# Designing a nanobody against ribosomal protein uL18

The target is bacterial uL18, a protein of the large ribosomal subunit that associates with 5S rRNA. The site in question is a stretch of its β-sheet, together with an adjoining loop and nearby helices.

Target sequence: MNDKKQSRLRRARKARSSMRRKGVSRLCVFRTPRHIYAQIIQPTEAGDRVVASASTLDESLRGQGATGNAQAAERVGTLLAERGKQAGVTQVAFDRSGFKYHGRVKALADAARAGGLEF

Starting nanobody (VHH, 122 residues): EVQLQASGGGLVQAGGSLRLSCAASGSILMQPIFAWYRQSPGKERELVAKSDGYGSKYADSVKGRFTISNDAAKNTVDLQMNSLKPEDTAVYYCNARTVIRRGGDYYEVDVWGQGTQVTVSS

The two are predicted to dock like this:
């Protein structure tokens, strides 16, 4: 438990620092046992700006079953892609916040790609 | 930890306007999802307005009079209250749902601000 948490946190800090220095927009993913959250963040000189977001807490996704599974993560990814494109962002760097690329995180990423985000 | 600071309440005559503001501070990993609730004496706390940044939901009793707006860069949410009525008298609370890091773990939190009194006189 603690070793896995510490490894995840170390991975997240390293990835975030690299992406910020490069000045690219980021697709950031966070998950908890019950929910998954995703945001597209664009770095600016005044700081990071959230240009799109989606989560299992969104009204458009509520009432569609459980929120802690891959199916829900797919819905979040699809919605995020729609919102990112509406905000004029299609190219992003994927920031999995130190989570491993599988399960709900993979499901979200695959759906976001299918929806037109490039990463 | 995440903290919410609400402000903007007060006494106003019927037909008047007030703007409530709520600022989130602390170690926030994602932009909060904000809502405003209110509670009148002897009643349960009720949703007034909710915003996820893409849509807004309002209680029927305030539609057309109240407007919720977010400022993602400042992590603030405002509630513009127009055409106020005596029945709008209540303590107004802001609420935020977000993710924090504590003790090396991620937690979803549901945080409430201190209430701010709105009193509408006839």
């Amino acid at each position: 438990m603690n070793d896995k948490k510490q490894s995840r946190l170390r991975r997240a800090r390293k990835a975030r620092s690299s992406m910020r220095r490069k000045g690219v927009s980021r697709l950031c993913v966070f998950r908890t046992p019950r929910h998954i959250y995703a945001q597209i963040i664009q770095p600016t000189e005044a700081g990071d700006r959230v240009v799109a977001s989606a989560s299992t807490l969104d009204e458009s996704l509520r009432g569609q079953g459980a929120t802690g599974n891959a199916q829900a993560a797919e819905r979040v990814g699809t919605l995020l892609a729609e919102r990112g494109k509406q905000a004029g962002v299609t190219q992003v760097a994927f920031d999995r916040s130190g989570f491993k690329y599988h399960g709900r995180v993979k499901a979200l990423a695959d759906a976001a790609r299918a929806g037109g985000l490039e990463f | 930890e995440v903290q919410l600071q609400a402000s903007g309440g007060g006494l106003v005559q019927a037909g008047g306007s007030l703007r409530l503001s709520c600022a989130a501070s602390g170690s926030i990993l994602m932009q909060p999802i904000f809502a405003w609730y209110r509670q009148s004496p002897g009643k349960e706390r009720e949703l007034v307005a909710k915003s996820d940044g893409y849509g807004s939901k309002y209680a029927d009793s305030v539609k057309g009079r109240f407007t919720i707006s977010n400022d993602a860069a400042k992590n603030t949410v405002d509630l513009q209250m127009n055409s106020l009525k005596p029945e709008d008298t209540a303590v107004y609370y802001c609420n935020a749902r977000t993710v924090i890091r504590r003790g090396g773990d991620y937690y979803e939190v549901d945080v409430w601000g201190q209430g701010t009194q709105v009193t509408v006189s006839s």

Numbering runs sequentially along each chain and follows no antibody scheme. The structures and effects on binding described here come from a structure prediction model, so treat them as plausible guesses and not as measurements. A script picks the substitutions, and each trial is built on and compared with the current lead, the best design up to that point.

## CDR1 and CDR3 at the β-sheet

Trial 1 makes two substitutions in the binder, Met30→Phe in CDR1 and Val99→Leu in CDR3. The starting nanobody cannot be placed reliably on the target, so neither old residue has contacts to describe. The calculation strongly favors the pair, and this design becomes the current lead. Binder Phe30 lies across two target strands, touching Tyr37, Ala38, Gln39, Ser53, Ala54 and Ser55, while Leu99 rests against the target's Phe30 and Tyr37. Together they probably form a hydrophobic anchor, although the credit cannot be divided between them.

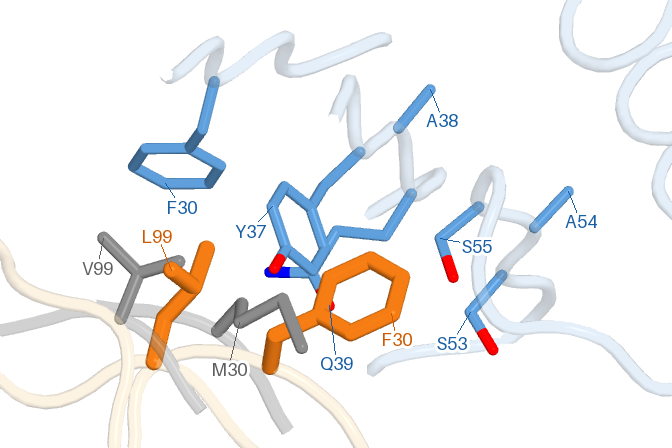
Met30→Phe and Val99→Leu near target Phe30, Tyr37, Gln39 and Ser53, with old side chains in gray, new ones in orange and target residues in blue. The close-ups each come from a single predicted structure, whose polar contacts are dashed; the text counts only contacts that most of the models share.

Trial 2 is Glu108→Asn in CDR3, where the glutamate lies against target Thr32 and Tyr37 and hydrogen-bonds to both. Predicted affinity is lower. Asn108 only grazes target Tyr37 and Leu57, and hydrogen bonds also disappear between binder Gln31 and target Ser53 and between binder Tyr106 and the backbone of target Arg31. A short neutral amide seems a poor replacement for a carboxylate facing these hydroxyl groups.

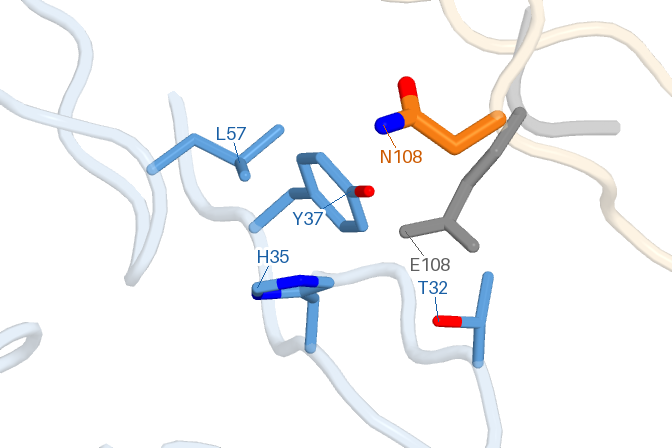
Glu108→Asn with target Thr32, His35, Tyr37 and Leu57.

In trial 3, Gly104→Val adds a side chain to a CDR3 residue that just brushes target Leu9. The prediction hardly moves, so glycine stays. Val104 finds no lasting partner, which may be why it matters so little. Elsewhere, binder Tyr106 gains contact with target Arg31, while binder Lys57 loses contact with target Glu59.

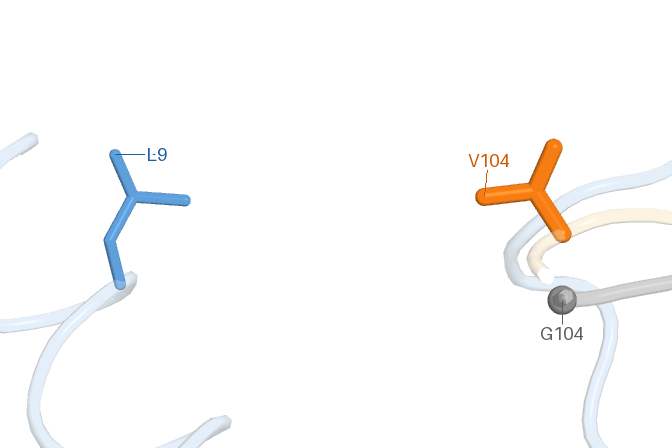
Gly104→Val with target Leu9.

## Charged side chains in CDR2 and CDR3

Trial 4 makes Lys57→Arg in CDR2, where the lysine leans on target Glu59. The modelled interface improves, and Arg57 joins the current lead. It forms a salt bridge with Glu59 and also lies against target Arg62, despite their shared positive charge. Binder Tyr106 picks up contact with target Arg31 too. The likely gain is that the broad guanidinium group pairs with the carboxylate well enough to outweigh the nearby repulsion.

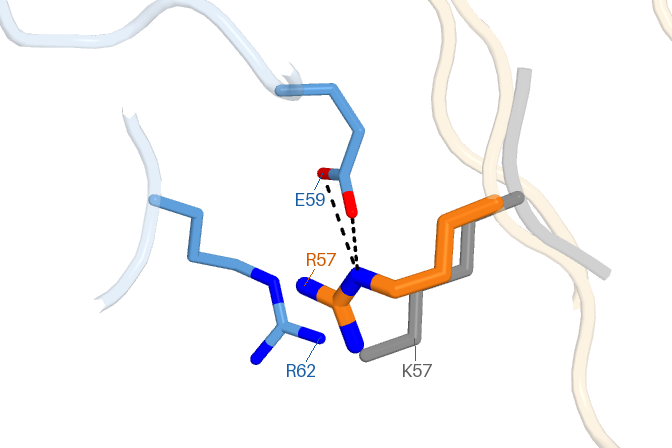
Lys57→Arg with target Glu59 and Arg62.

Trial 5, Glu108→Asp, shortens the acid that hydrogen-bonds to target Thr32 and Tyr37. Predicted affinity is about the same, and the current lead keeps glutamate. Asp108 preserves both bonds and sits against target Thr32 and His35. Since the similarly sized asparagine is disfavored, the carboxylate appears to matter more than length. Binder Tyr106 loses its hold on target Arg31 here at no evident cost, so that loss probably does not explain trial 2.

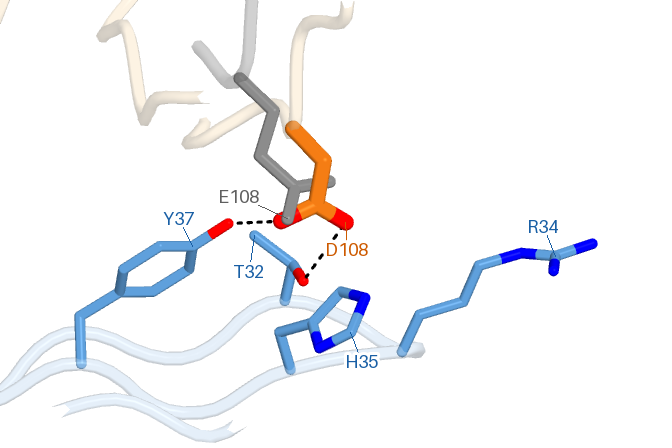
Glu108→Asp with target Thr32, Arg34, His35 and Tyr37.

## Along the target's Ser53 strand

Trial 6 removes a hydroxyl from CDR2 with Tyr54→Phe. The tyrosine hydrogen-bonds to the backbone of target Ser53 and rests on target Arg83. This substitution is disfavored by the calculation. Phe54 still meets Arg83 but cannot make the hydrogen bond, which suggests that the hydroxyl contributes in its own right.

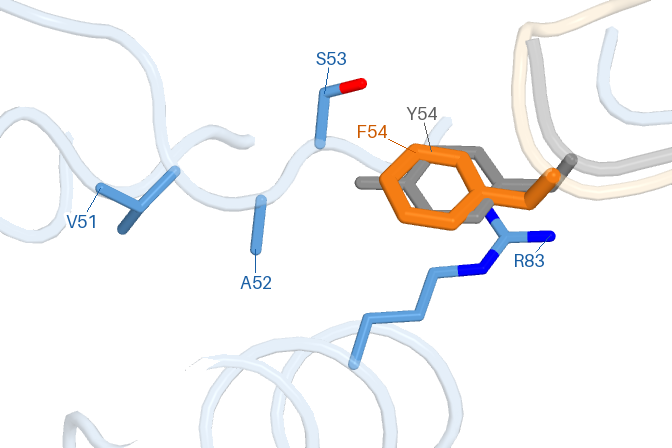
Tyr54→Phe with target Val51, Ala52, Ser53 and Arg83.

Trial 7, Ile33→Val, trims a CDR1 side chain that touches target Leu57. The calculation rates the two designs about equally, and isoleucine is retained. Valine still reaches Leu57, so the extra carbon seems dispensable for this hydrophobic contact.

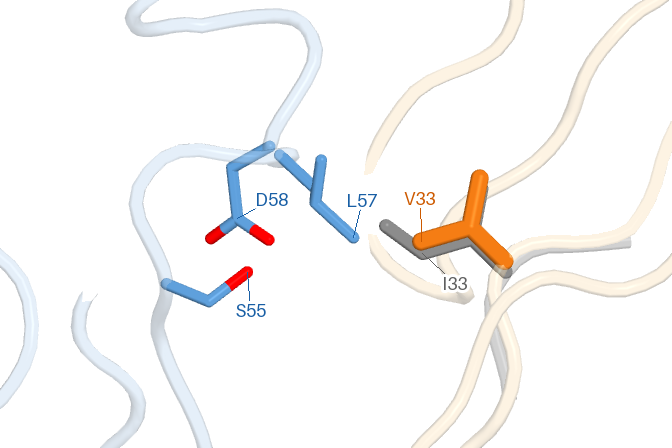
Ile33→Val with target Ser55, Leu57 and Asp58.

In trial 8, Tyr54→Gln puts a flexible polar side chain in place of the ring that links the target's Ser53 backbone and Arg83. The modelled interface deteriorates sharply. Gln54 stays against Arg83, but its amide does not take over the bond to Ser53. The penalty is larger than with phenylalanine, which implies that the flat, rigid ring is useful as well as the hydroxyl.

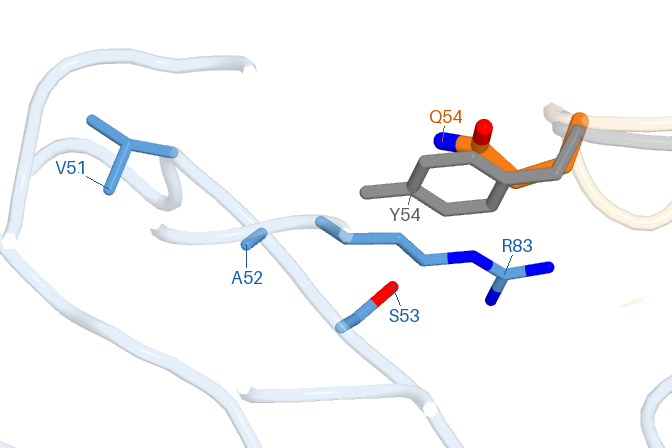
Tyr54→Gln with target Val51, Ala52, Ser53 and Arg83.

Trial 9 enlarges the binder's CDR1 ring with Phe30→Trp. In the current lead, the phenylalanine covers target Tyr37, Ala38, Gln39, Ser53 and Ser55. Predicted affinity falls. Trp30 keeps Tyr37, Ala38 and Gln39 but leaves the serines. In CDR3, Tyr106 loses target Arg31 and Phe99, while Tyr107 gains a hydrogen bond to target Lys5. The indole may be too bulky to settle across both strands.

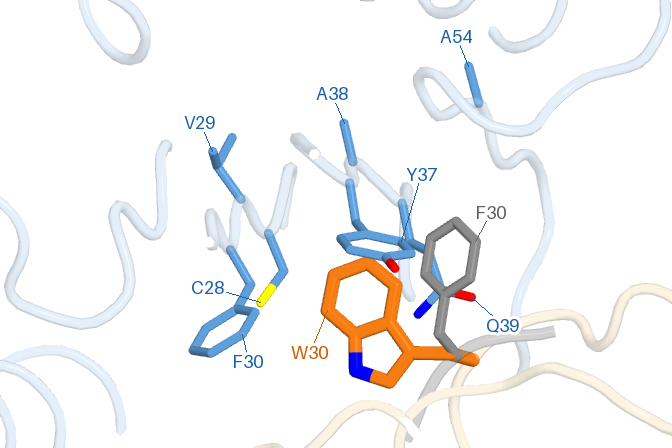
Binder Phe30→Trp with target Phe30, Tyr37, Ala38, Gln39 and Ala54.

## CDR3 and the target's N-terminal region

Trial 10 is Arg101→Trp, replacing a binder arginine that sits near the similarly charged target Arg16. The calculation disfavors it. Trp101 makes only glancing contact with Arg16. Binder Phe30 loses target Ser55, Tyr106 trades target Arg31 for Cys28, and Tyr107 hydrogen-bonds to target Lys5. These shifts may cost more than is gained by removing an apparent repulsion.

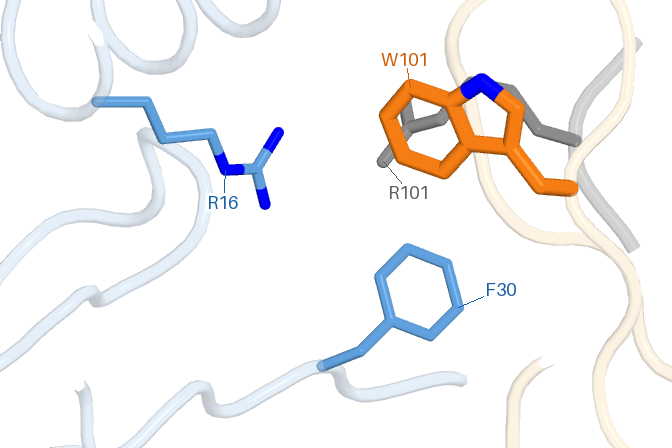
Arg101→Trp with target Arg16 and Phe30.

Trial 11, Gly104→Glu, places an acid at the binder position that skims target Leu9. Predicted affinity is essentially unchanged, and the substitution is not carried forward. Glu104 lies against Leu9 and forms a salt bridge with target Arg13. The contacts do not explain the lack of gain, though salt bridges often barely repay the cost of shedding water.

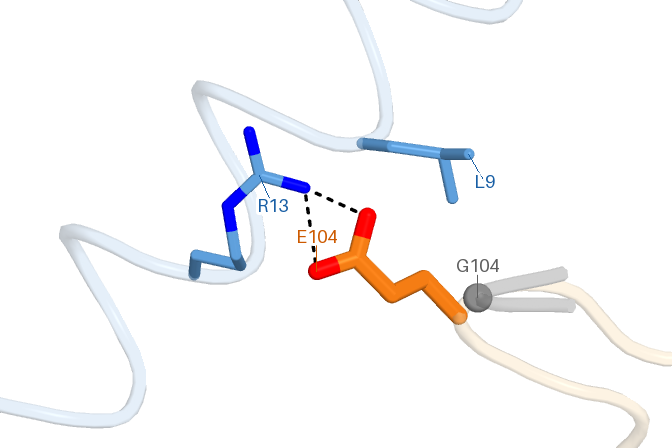
Gly104→Glu with target Leu9 and Arg13.

## The CDR2 side of the interface

In trial 12, Tyr54→Glu swaps an acid for the binder ring that touches target Arg83 and bonds to the Ser53 backbone. The modelled interface deteriorates. The nanobody adopts a different pose, in which Glu54 forms a salt bridge with target Arg34, touches Ala66 and Thr67, and hydrogen-bonds to the backbone and side chain of Thr67. These new interactions apparently do not make up for the arrangement that tyrosine supports.

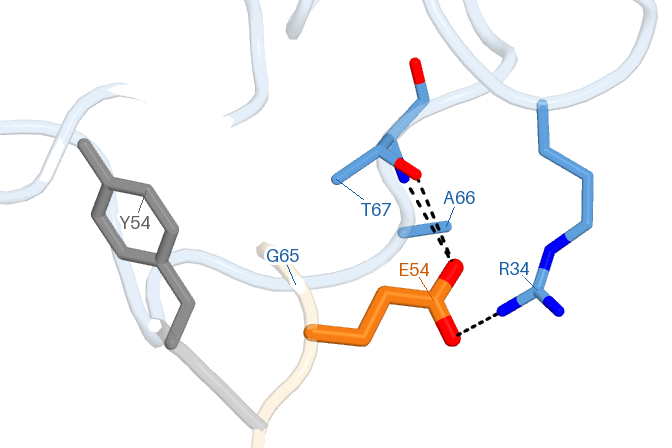
Tyr54→Glu with target Arg34, Gly65, Ala66 and Thr67, the old binder overlaid on the new pose.

Trial 13, Arg57→Ala, cuts back the binder side chain that pairs with target Glu59 and lies beside Arg62. The result is a lower predicted affinity. Ala57 scarcely reaches Glu59, and binder Lys50 forms a salt bridge with it instead. Taken with trial 4, this suggests that arginine's reach and packing count along with its charge.

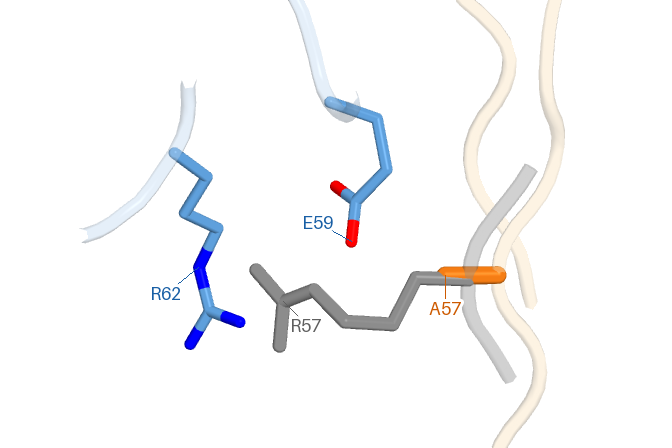
Arg57→Ala with target Glu59 and Arg62.

Trial 14 makes Tyr54→Leu, offering a branched aliphatic group where tyrosine engages target Ser53 and Arg83. It is strongly disfavored by the calculation. The model no longer settles on a trustworthy placement for the nanobody, so there are no new contacts to interpret. Hydrophobicity alone seems unable to replace the ring and its hydroxyl.

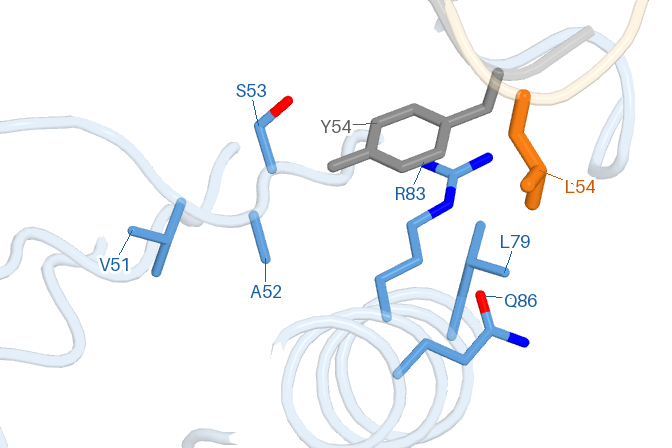
Tyr54→Leu with target Ser53, Leu79, Arg83 and Gln86.

## Around target Ser53 and Leu57

Trial 15 is Gln31→Pro in CDR1, where the glutamine hydrogen-bonds to target Ser53. Predicted affinity is higher, and this design becomes the current lead. Pro31 gives up that bond and nestles against target Val50 and Ser53. The added nonpolar contact may be responsible, and proline's restricted backbone could also steady the loop beside binder Phe30.

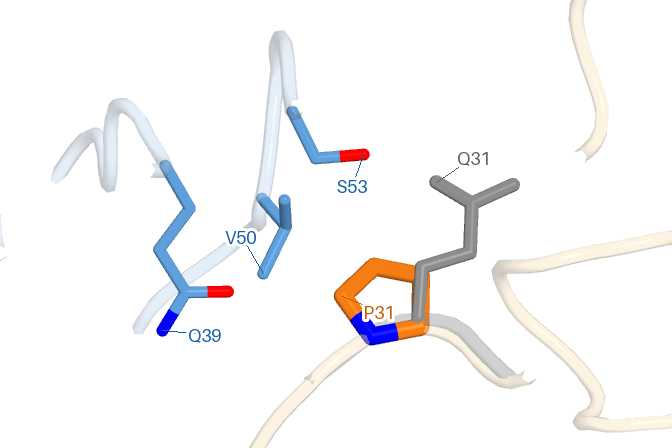
Gln31→Pro with target Gln39, Val50 and Ser53.

Trial 16 reverses a CDR3 charge with Arg97→Glu, at a residue that lies against target Leu57. The calculation shows no clear preference, so arginine remains. Glu97 has no persistent contact with the target, which suggests that the arginine's contact contributes little.

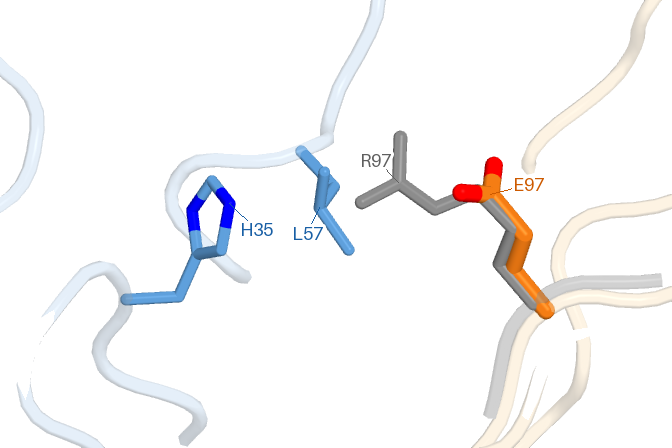
Arg97→Glu with target His35 and Leu57.

## The interface as a whole

The best design overall is the one from trial 15, carrying Met30→Phe, Gln31→Pro, Lys57→Arg and Val99→Leu. The calculation favors it over the start by a wide margin, and its interface is predicted with confidence.

Final sequence: EVQLQASGGGLVQAGGSLRLSCAASGSILFPPIFAWYRQSPGKERELVAKSDGYGSRYADSVKGRFTISNDAAKNTVDLQMNSLKPEDTAVYYCNARTLIRRGGDYYEVDVWGQGTQVTVSS

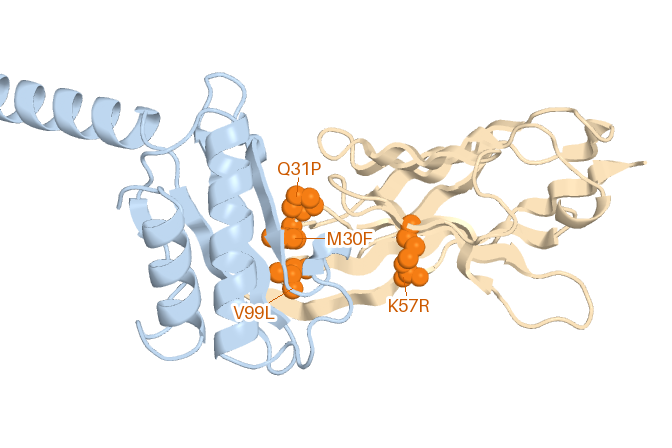
The whole final complex, with the target in pale blue, the binder in pale orange and the side chains that differ from the start as orange spheres.

Against this target, the predictions favor closely fitting nonpolar side chains on the β-sheet. In the binder, that means phenylalanine at position 30 and leucine at 99, introduced as a pair, with proline at 31. Around this patch they favor specific polar partners: tyrosine at 54 for the target's Ser53 backbone and Arg83, arginine at 57 for target Glu59, and either glutamate or aspartate at 108 for target Thr32 and Tyr37. Binder Leu29, Asp52 and Tyr106 also make modelled hydrogen bonds, but no trial substitutes them.

The calculation tolerates valine at binder position 33, glutamate at 97, and valine or glutamate at 104, without rewarding any of them. It argues against tryptophan at 30 or 101, asparagine at 108, alanine at 57, and every tested replacement of Tyr54, above all glutamine and leucine.